# Substitutions in a nanobody directed at an SGNH hydrolase-type esterase

The target is an SGNH hydrolase-type esterase domain-containing protein from Actinomycetes.

Target sequence: MDSAHRESFDPDCIDDAVAAEWLSQLPWQRMVVVGDSVAEGVREPLDGYRNLGFADRIGEALAATRPGFAYRNLGVRGQRLAEIRSTQAAAALEFHPDVTMVVAGGNDVLVEAPDLERVRTELTELVTSFTARGIAVVTIGLFDLARSGLVPATYAEALAERMDQLDAITAEVATEAGAWHVDTHHHPRAADPAIYSSDRMHCNARGHAIAFAAIASSLAHLDV

Starting nanobody binder, numbered sequentially along the chain: EVQLVESGGGLVQPGGSLRLSCAASGRTSGFYFMGWYRQAPGKGRELVAGIKASRDTTGYADSVKGRFTISRDNAKNTLYLQMNSLRPEDTAVYYCAFKTPLSLLLSFPGAEYWGQGTLVTVSS

Predicted structure:
């Protein structure tokens, strides 16, 4: 069975070689990823799709055209922004990246009474800890799980509002810090139930493939 | 300013064949994906066959694999769908779509282009 056959057919996905070509003009030689389970690439495999998280696939695509490219993914499932800052940020800086991918905040808004002002402060501190040192930052929006039909109706509307607010805050923080936000939250497939794992929370391998294609397409147009 | 015009639809008996054409006009390059979709009455639009332009990689929905063949003629800016061994369940309006890399991130005019559709009816 061709393990990537369905992915190669999927119009929302791109070939790894195409992504590598699209990203070949970026000046980055050292990339680190920080964040939670989404950064880590937590996912269910899906027949016909490559079983690798989108951040790691971006790292591969950059490495494909850059001799000596260095990559680390520090993402850890379950972490909130404060924990990411306290446990990942120093190691990220010690890696001496010229670009950092930030995928965080989901766990901060999944609580009963999220403190969005705190989320903004924590995101700002995390992003500016890199940008103040001249390190490029890319922030990634979460898909739109709340509108997928997979979340119990009693919670769906509240969760949708929280995820919308998280994405808006992340985009604003990125703009203010001179970073780049990839708006996968509003992706045409963001609420498609077929991109999510059976846990009704994390993307499956198709969701990661779609995110990979969207991020590669977005980054291909950066003027760095 | 790309316009897509489908042709080749019609009424055909089960087991018959049709060849659909999608003529693209306007001056565009840089499409990532070109494909045929179909929509049966009361159903959603589904992808039937596609070509990814960078390596001319073709793919097919399981329901049509082995019966349909997608191809393109770059000199004529035309996408084709050869449909063989047609079945009543293939009855649908068939649409072609040409998608740019921007369609991988956002949905808006200019990210992708769609034709008006051509009706295929498979009936005895």
């Amino acid at each position: 069975m061709d393990s990537a056959h369905r992915e190669s057919f999927d119009p929302d996905c791109i070939d790894d070689a195409v992504a590598a070509e699209w990203l070949s003009q970026l000046p980055w030689q050292r990339m680190v990823v920080v964040g939670d389970s989404v950064a880590e690439g937590v996912r269910e495999p899906l027949d016909g799709y490559r079983n690798l998280g989108f951040a790691d696939r971006i790292g591969e695509a950059l490495a494909a055209t850059r001799p000596g490219f260095a990559y680390r993914n520090l993402g850890v499932r379950g972490q909130r922004l404060a924990e990411i800052r306290s446990t990942q940020a120093a190691a990220a800086l010690e890696f001496h990246p010229d670009v950092t991918m930030v995928v965080a905040g989901g766990n901060d808004v999944l609580v009963e009474a999220p403190d969005l002002e705190r989320v903004r402060t924590e995101l700002t501190e995390l992003v500016t800890s890199f940008t103040a040192r001249g390190i490029a930052v890319v922030t990634i929006g979460l898909f739109d799980l709340a509108r997928s039909g997979l979340v119990p109706a009693t919670y769906a509307e509240a969760l949708a509002e929280r995820m919308d607010q998280l994405d808006a805050i992340t985009a604003e923080v990125a703009t203010e810090a001179g970073a780049w936000h990839v708006d996968t939250h509003h992706h045409p497939r963001a609420a498609d139930p077929a991109i999510y794992s059976s846990d009704r929370m994390h993307c499956n391998a198709r969701g990661h493939a779609i995110a990979f294609a969207a991020i590669a397409s977005s980054l291909a147009h950066l003027d760095v | 300013e790309v316009q897509l015009v489908e042709s080749g639809g019609g009424l055909v008996q089960p087991g018959g064949s049709l060849r659909l054409s999608c003529a693209a006009s306007g001056r565009t390059s840089g499409f990532y994906f070109m494909g045929w979709y179909r929509q049966a009455p009361g159903k959603g639009r589904e992808l039937v066959a596609g070509i990814k332009a960078s390596r001319d990689t073709t793919g097919y929905a399981d329901s049509v694999k082995g019966r349909f063949t997608i191809s393109r003629d770059n000199a004529k800016n035309t996408l084709y769908l050869q449909m063989n061994s047609l079945r009543p369940e293939d009855t649908a309006v068939y649409y072609c779509a040409f998608k740019t890399p921007l369609s991988l991130l956002l949905s808006f005019p200019g990210a992708e282009y769609w034709g008006q559709g051509t009706l295929v009816t498979v009936s005895s």

All structures and binding changes described here are computed predictions, not measurements.

1. Changing alanine 53 to proline, serine 54 to valine and leucine 106 to threonine in the binder is expected to raise affinity for the target. In CDR2, Ser54 only grazes the target's Asp15 and Val18, whereas valine settles against Val18, a natural pairing of nonpolar side chains. Position 53 has no lasting contact with either residue, and position 106 in CDR3 stays at the edge of the target's Pro188. The valine is the likeliest contributor, though its effect is not isolated. This mutant becomes the incumbent, the best design so far.

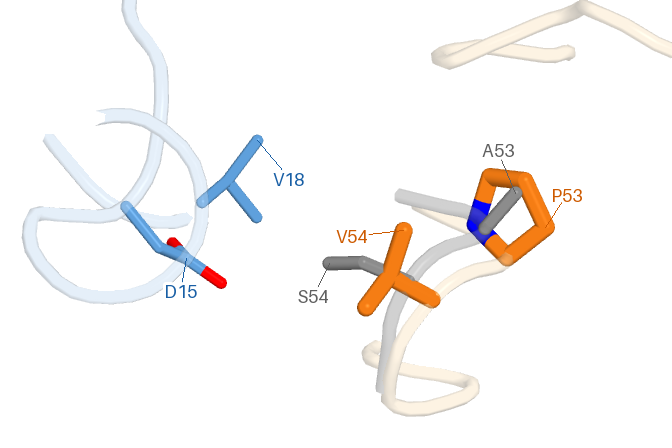
Serine 54 to valine and alanine 53 to proline near the target's Asp15 and Val18, with old side chains gray, new ones orange and target residues blue. Dashes in these pictures mark polar contacts in a single prediction; the text follows the consensus of the predictions, so the two can differ.

2. With leucine 105 to serine, predicted binding falls sharply. The incumbent's Leu105, in CDR3, lies against Ala214 and Ser218 on a target helix, while the mutant cannot be placed on the target with confidence. A small, polar serine presumably fails to cover the surface that leucine buries. Leucine is retained.

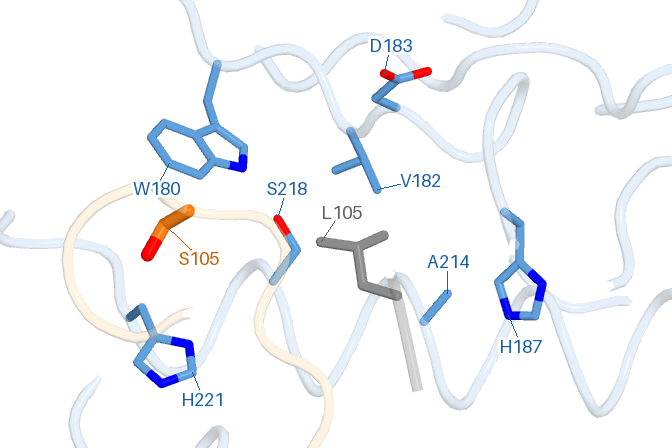
Leucine 105 to serine, overlaid on the earlier design's pose, with target residues including His187, Ala214 and Ser218.

3. Per the model, lysine 52 to arginine probably enhances recognition of the target. Lys52, in CDR2, hydrogen bonds to the backbone of the target's Glu7, Ser8, Asp10 and Cys13 and also leans on Ser8. Arginine keeps the bonds to Ser8, Asp10 and Cys13 but gives up the others, so the gain does not come from additional partners. Its broad, positively charged guanidinium group may simply meet these backbone carbonyls with better geometry. Arg52 is carried forward.

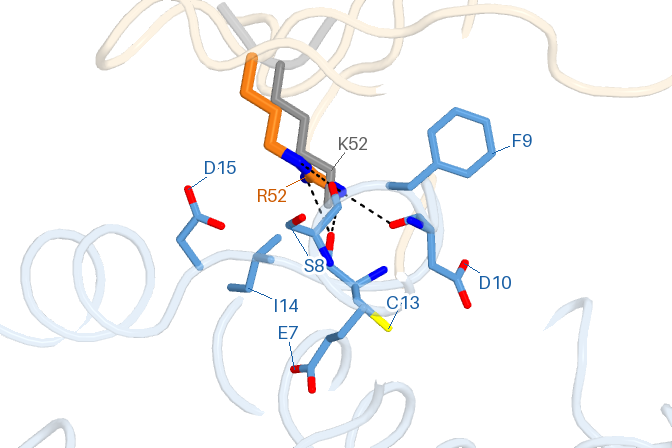
Lysine 52 to arginine beside the target's Glu7, Ser8, Asp10 and Cys13.

4. The prediction for proline 101 to threonine, threonine 106 to glycine and serine 107 to aspartate places the mutant far below the incumbent. Pro101 rests against the target's Trp22 and hydrogen bonds through its backbone to Ser217, while Thr106 and Ser107 merely skim Pro188. No reliable complex emerges after the change. Losing proline's ring and gaining a flexible glycine could loosen CDR3, and aspartate adds a charge, but these effects cannot be separated. The incumbent stands.

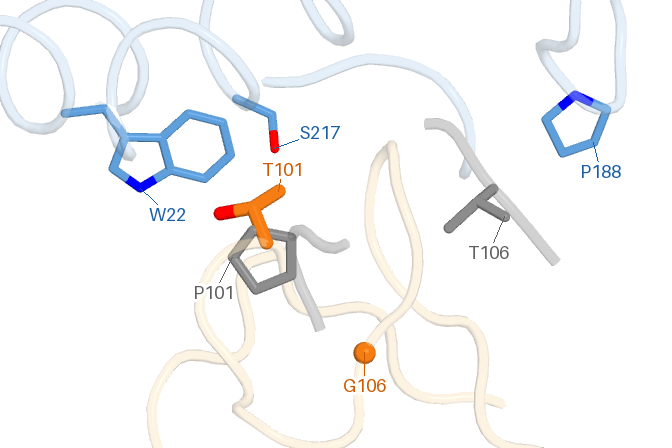
Proline 101 to threonine and threonine 106 to glycine, with the target's Trp22, Pro188 and Ser217.

5. Relative to the incumbent, tyrosine 32 to phenylalanine, phenylalanine 33 to isoleucine and glycine 59 to serine together lower predicted affinity greatly. In CDR1, Tyr32 hydrogen bonds to the backbone of the target's Pro11 and nestles against Ile14 and Trp22, and Phe33 lies against Pro11. Gly59, in CDR2, just reaches the target's Phe9. The mutant has no dependable binding pose. It lacks the tyrosine hydroxyl and an aromatic face for Pro11, and adds a side chain near Phe9, any of which could be responsible. None of the substitutions is kept.

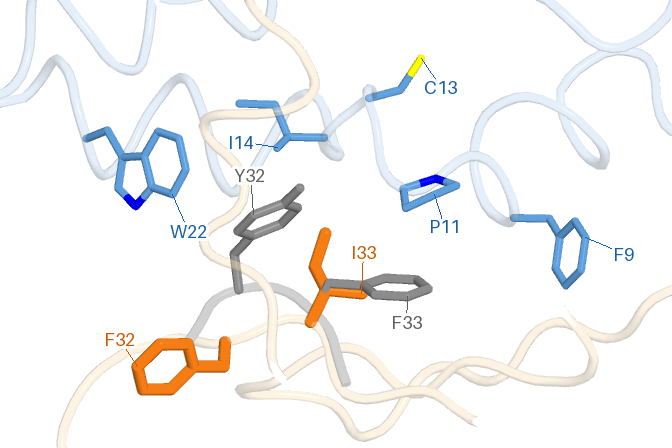
Tyrosine 32 to phenylalanine and phenylalanine 33 to isoleucine, overlaid on the earlier design's pose, with the target's Phe9, Pro11, Ile14 and Trp22.

6. Changing serine 103 to alanine, leucine 105 to valine and phenylalanine 108 to glycine, all in CDR3, is expected to strengthen binding. Position 103 loses a marginal contact with the target's Pro188, and position 108 has no persistent contact before or after. Val105 trades leucine's close fit against Ala214 and Ser218 for light contact with these and with His186, His187 and Pro188. The contacts do not explain the gain, and no single substitution can be credited. Considering the result with serine, position 105 seems to accept a shorter side chain if it remains nonpolar. This mutant is the new incumbent.

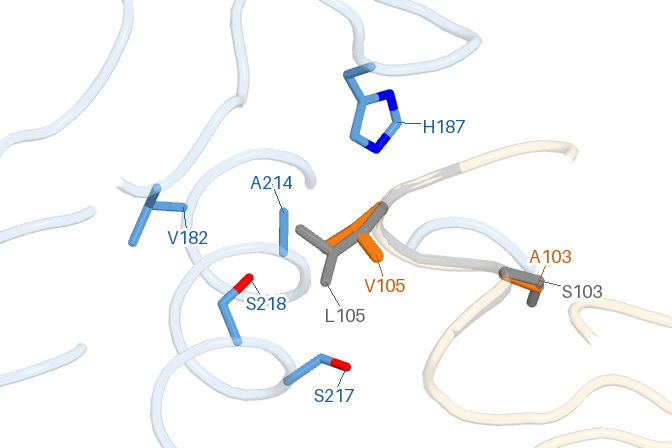
Leucine 105 to valine and serine 103 to alanine, with target residues including His187, Ala214 and Ser218.

7. With phenylalanine 31 to isoleucine, aspartate 56 to glycine and lysine 99 to leucine, predicted binding stays about where it is. Positions 31 in CDR1 and 56 in CDR2 do not consistently meet the target in either design. Lys99, in CDR3, lies against the target's Pro11, which the shorter leucine only brushes. That contact appears dispensable, although offsetting effects among the substitutions remain possible. The incumbent is unchanged.

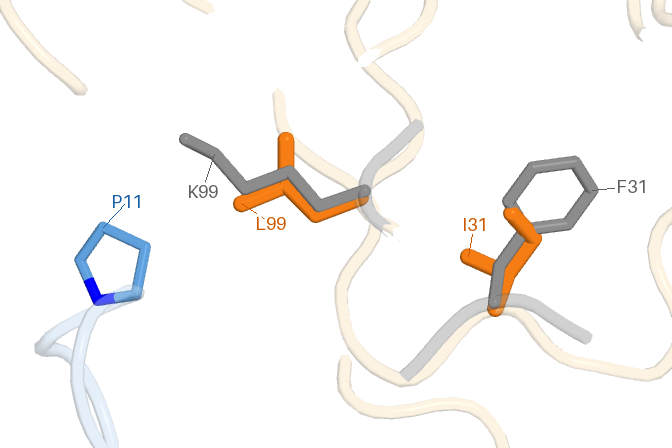
Lysine 99 to leucine and phenylalanine 31 to isoleucine, with the target's Pro11.

8. According to the model, glycine 59 to isoleucine probably impairs recognition of the target severely. Isoleucine presses against the target's Phe9, which glycine scarcely reaches, while the binder's Lys99 loses its contact with Pro11. That loss is unlikely to be the whole cause, since the previous mutant weakens the same contact without evident cost. More plausibly, a bulky, branched side chain crowds Phe9 and disturbs the seating of the target's loop, so a new hydrophobic contact need not be a benefit. Gly59 stays.

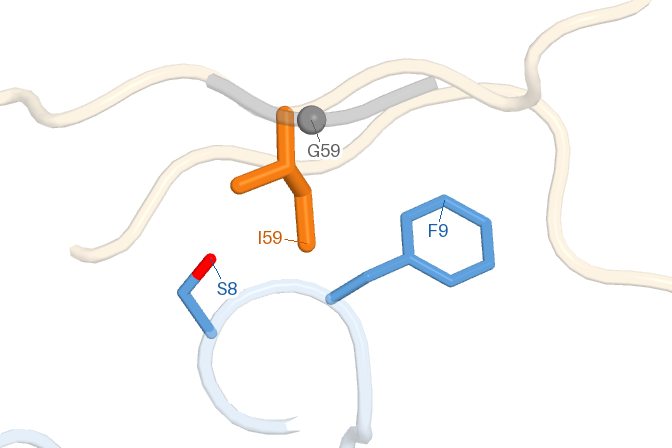
Glycine 59 to isoleucine beside the target's Ser8 and Phe9.

9. The prediction for lysine 99 to leucine, leucine 102 to arginine and glutamate 112 to valine puts the mutant roughly level with the incumbent. Leu99 again makes only faint contact with the target's Pro11. Position 102 stays at the fringe of Ser217 as either leucine or arginine, and position 112 has no sustained contact. These CDR3 sites are probably peripheral enough to absorb changes in charge. The substitutions are not adopted.

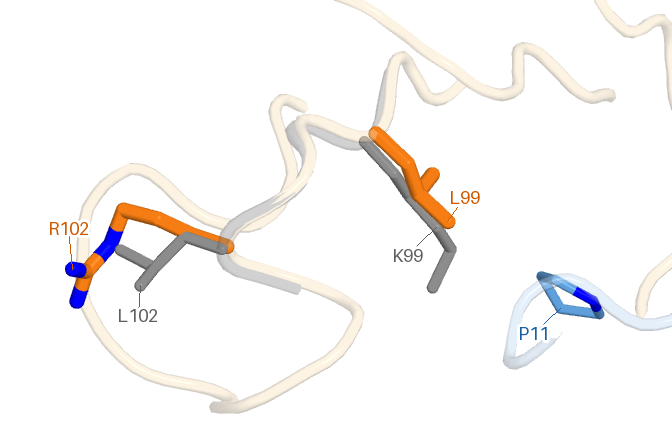
Lysine 99 to leucine and leucine 102 to arginine, with the target's Pro11.

10. Taking the incumbent as the baseline, tyrosine 32 to glycine, arginine 52 to glutamate and leucine 102 to phenylalanine greatly reduce predicted affinity. The mutant finds no convincing position on the target. Glycine removes the side chain that bonds to the target's Pro11 and fits against Pro11, Ile14 and Trp22. Glutamate cannot replace arginine as a hydrogen bond donor to the backbone of Ser8, Asp10 and Cys13, and brings negative charge to an already acidic stretch. Either seems a likelier cause than the change at position 102, which only skirts Ser217, but none is isolated. The incumbent remains.

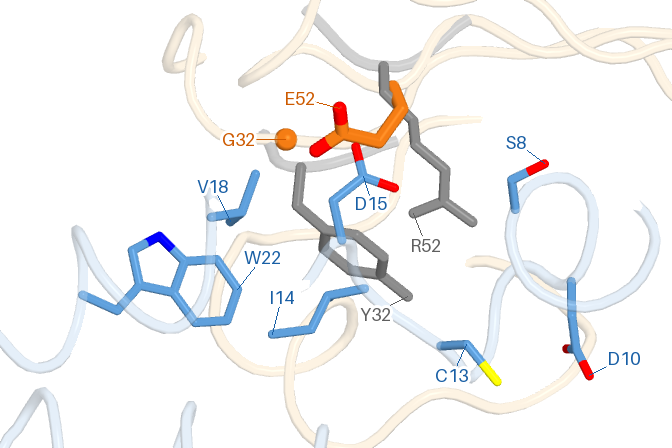
Arginine 52 to glutamate and tyrosine 32 to glycine, overlaid on the earlier design's pose, with target residues including Ser8, Asp10, Cys13, Ile14 and Trp22.

11. Lysine 99 to leucine on its own is expected to leave affinity for the target essentially intact. The contact with the target's Pro11 loosens as before. With no accompanying substitution to mask an effect, this suggests that neither lysine's charge nor its closer fit matters much here. Lys99 is retained.

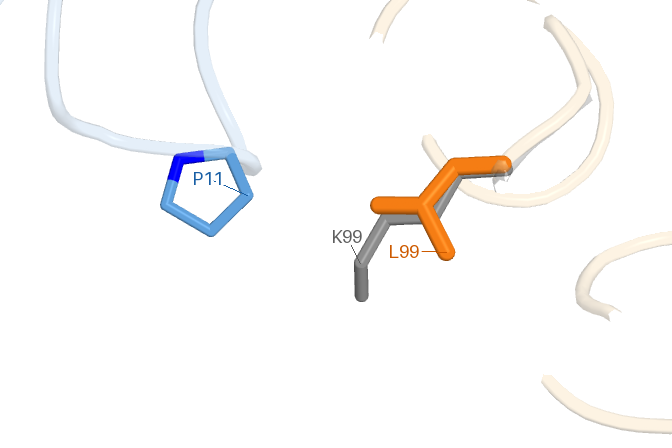
Lysine 99 to leucine next to the target's Pro11.

12. With arginine 55 to serine, predicted binding holds about steady. Arg55, in CDR2, has no stable partner on the target, whereas serine hydrogen bonds to the target's Asp15, and the binder's Arg52 now also leans on Ser8. The added contacts bring no clear gain, perhaps because a hydrogen bond at the edge of the site largely replaces one made with water. The substitution is not carried forward.

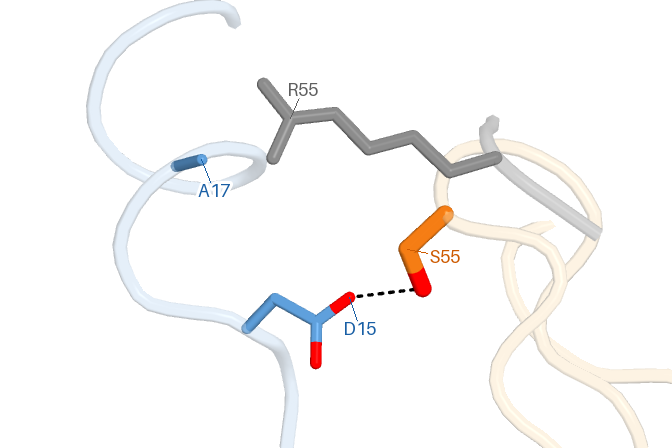
Arginine 55 to serine near the target's Asp15 and Ala17.

13. In the model, phenylalanine 33 to methionine, glycine 50 to serine and proline 101 to serine probably impair recognition of the target severely. In the incumbent, Phe33 meets the target's Pro11, Gly50 in CDR2 grazes Phe9, and Pro101 engages Trp22 and Ser217. The mutant's placement is too uncertain to assign contacts. Positions 33 and 101 each figure in an earlier large drop, which hints that their rings matter, though neither is changed alone. Serine at position 50 might also crowd Phe9. The incumbent is kept.

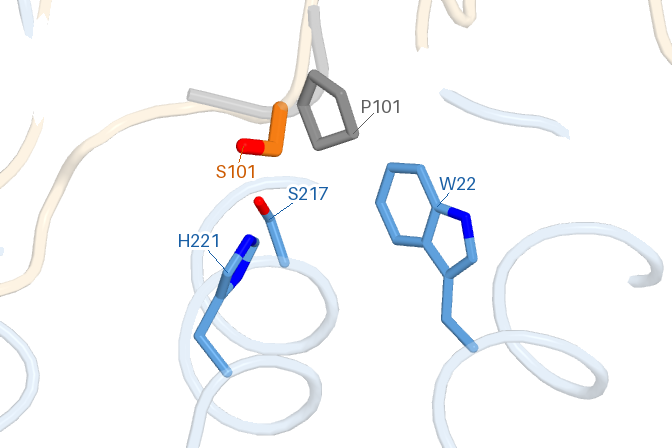
Proline 101 to serine, with the target's Trp22, Ser217 and His221.

14. The prediction for phenylalanine 31 to isoleucine alone places it about level with the incumbent. Neither side chain makes a lasting contact with the target, which probably explains why the exchange matters so little. Phe31 stays.

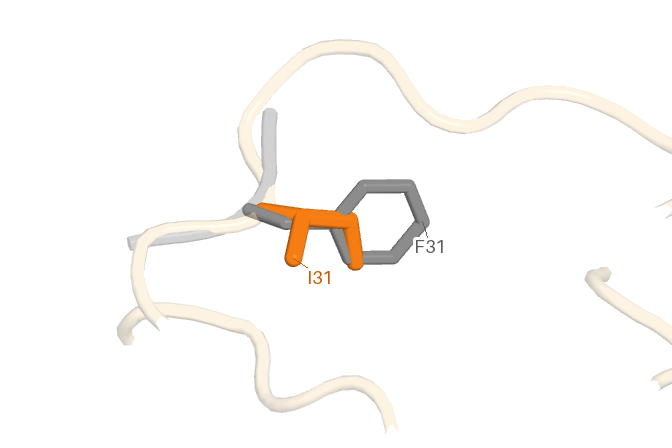
Phenylalanine 31 to isoleucine, with no target residue close enough to be drawn.

The best design overall is mutant 6, which is predicted to bind far better than the starting nanobody and has a confidently modelled interface. It carries Arg52, Pro53, Val54, Ala103, Val105, Thr106 and Gly108.

Final sequence: EVQLVESGGGLVQPGGSLRLSCAASGRTSGFYFMGWYRQAPGKGRELVAGIRPVRDTTGYADSVKGRFTISRDNAKNTLYLQMNSLRPEDTAVYYCAFKTPLALVTSGPGAEYWGQGTLVTVSS

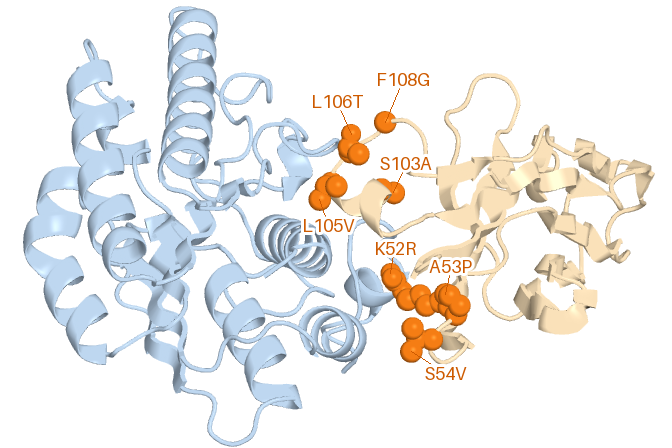
The final complex, with the target pale blue, the binder pale orange and side chains that differ from the start as orange spheres.

The predictions favor a binder that holds both the target's stretch from Ser8 to Trp22 and the helix bearing Ser217. Binder position 52 suits a positively charged hydrogen bond donor for the backbone of Ser8, Asp10 and Cys13, with arginine preferred to lysine. Aromatic Tyr32 and Phe33 flank the target's Pro11, the tyrosine also reaching Ile14 and Trp22, and framework Leu47 covers Phe9 and Pro11. In CDR3, Pro101 meets Trp22 and Ser217, while Leu104 fits among Asp12, Ile14, Trp22, Ala213 and Ser217 and bonds through its backbone to His187. The case for keeping residues 32, 33 and 101 rests on contacts and combined substitutions, and that for 47 and 104 on contacts alone. Nonpolar side chains appear to suit position 105 and, less certainly, position 54 opposite the target's Val18.

The predictions disfavor serine at binder position 105 and bulk at position 59 beside the target's Phe9, and probably also an acidic residue at position 52. Binder positions 31, 55 and 99 tolerate the substitutions tried, as apparently do 56, 102 and 112, but these changes offer no predicted gain.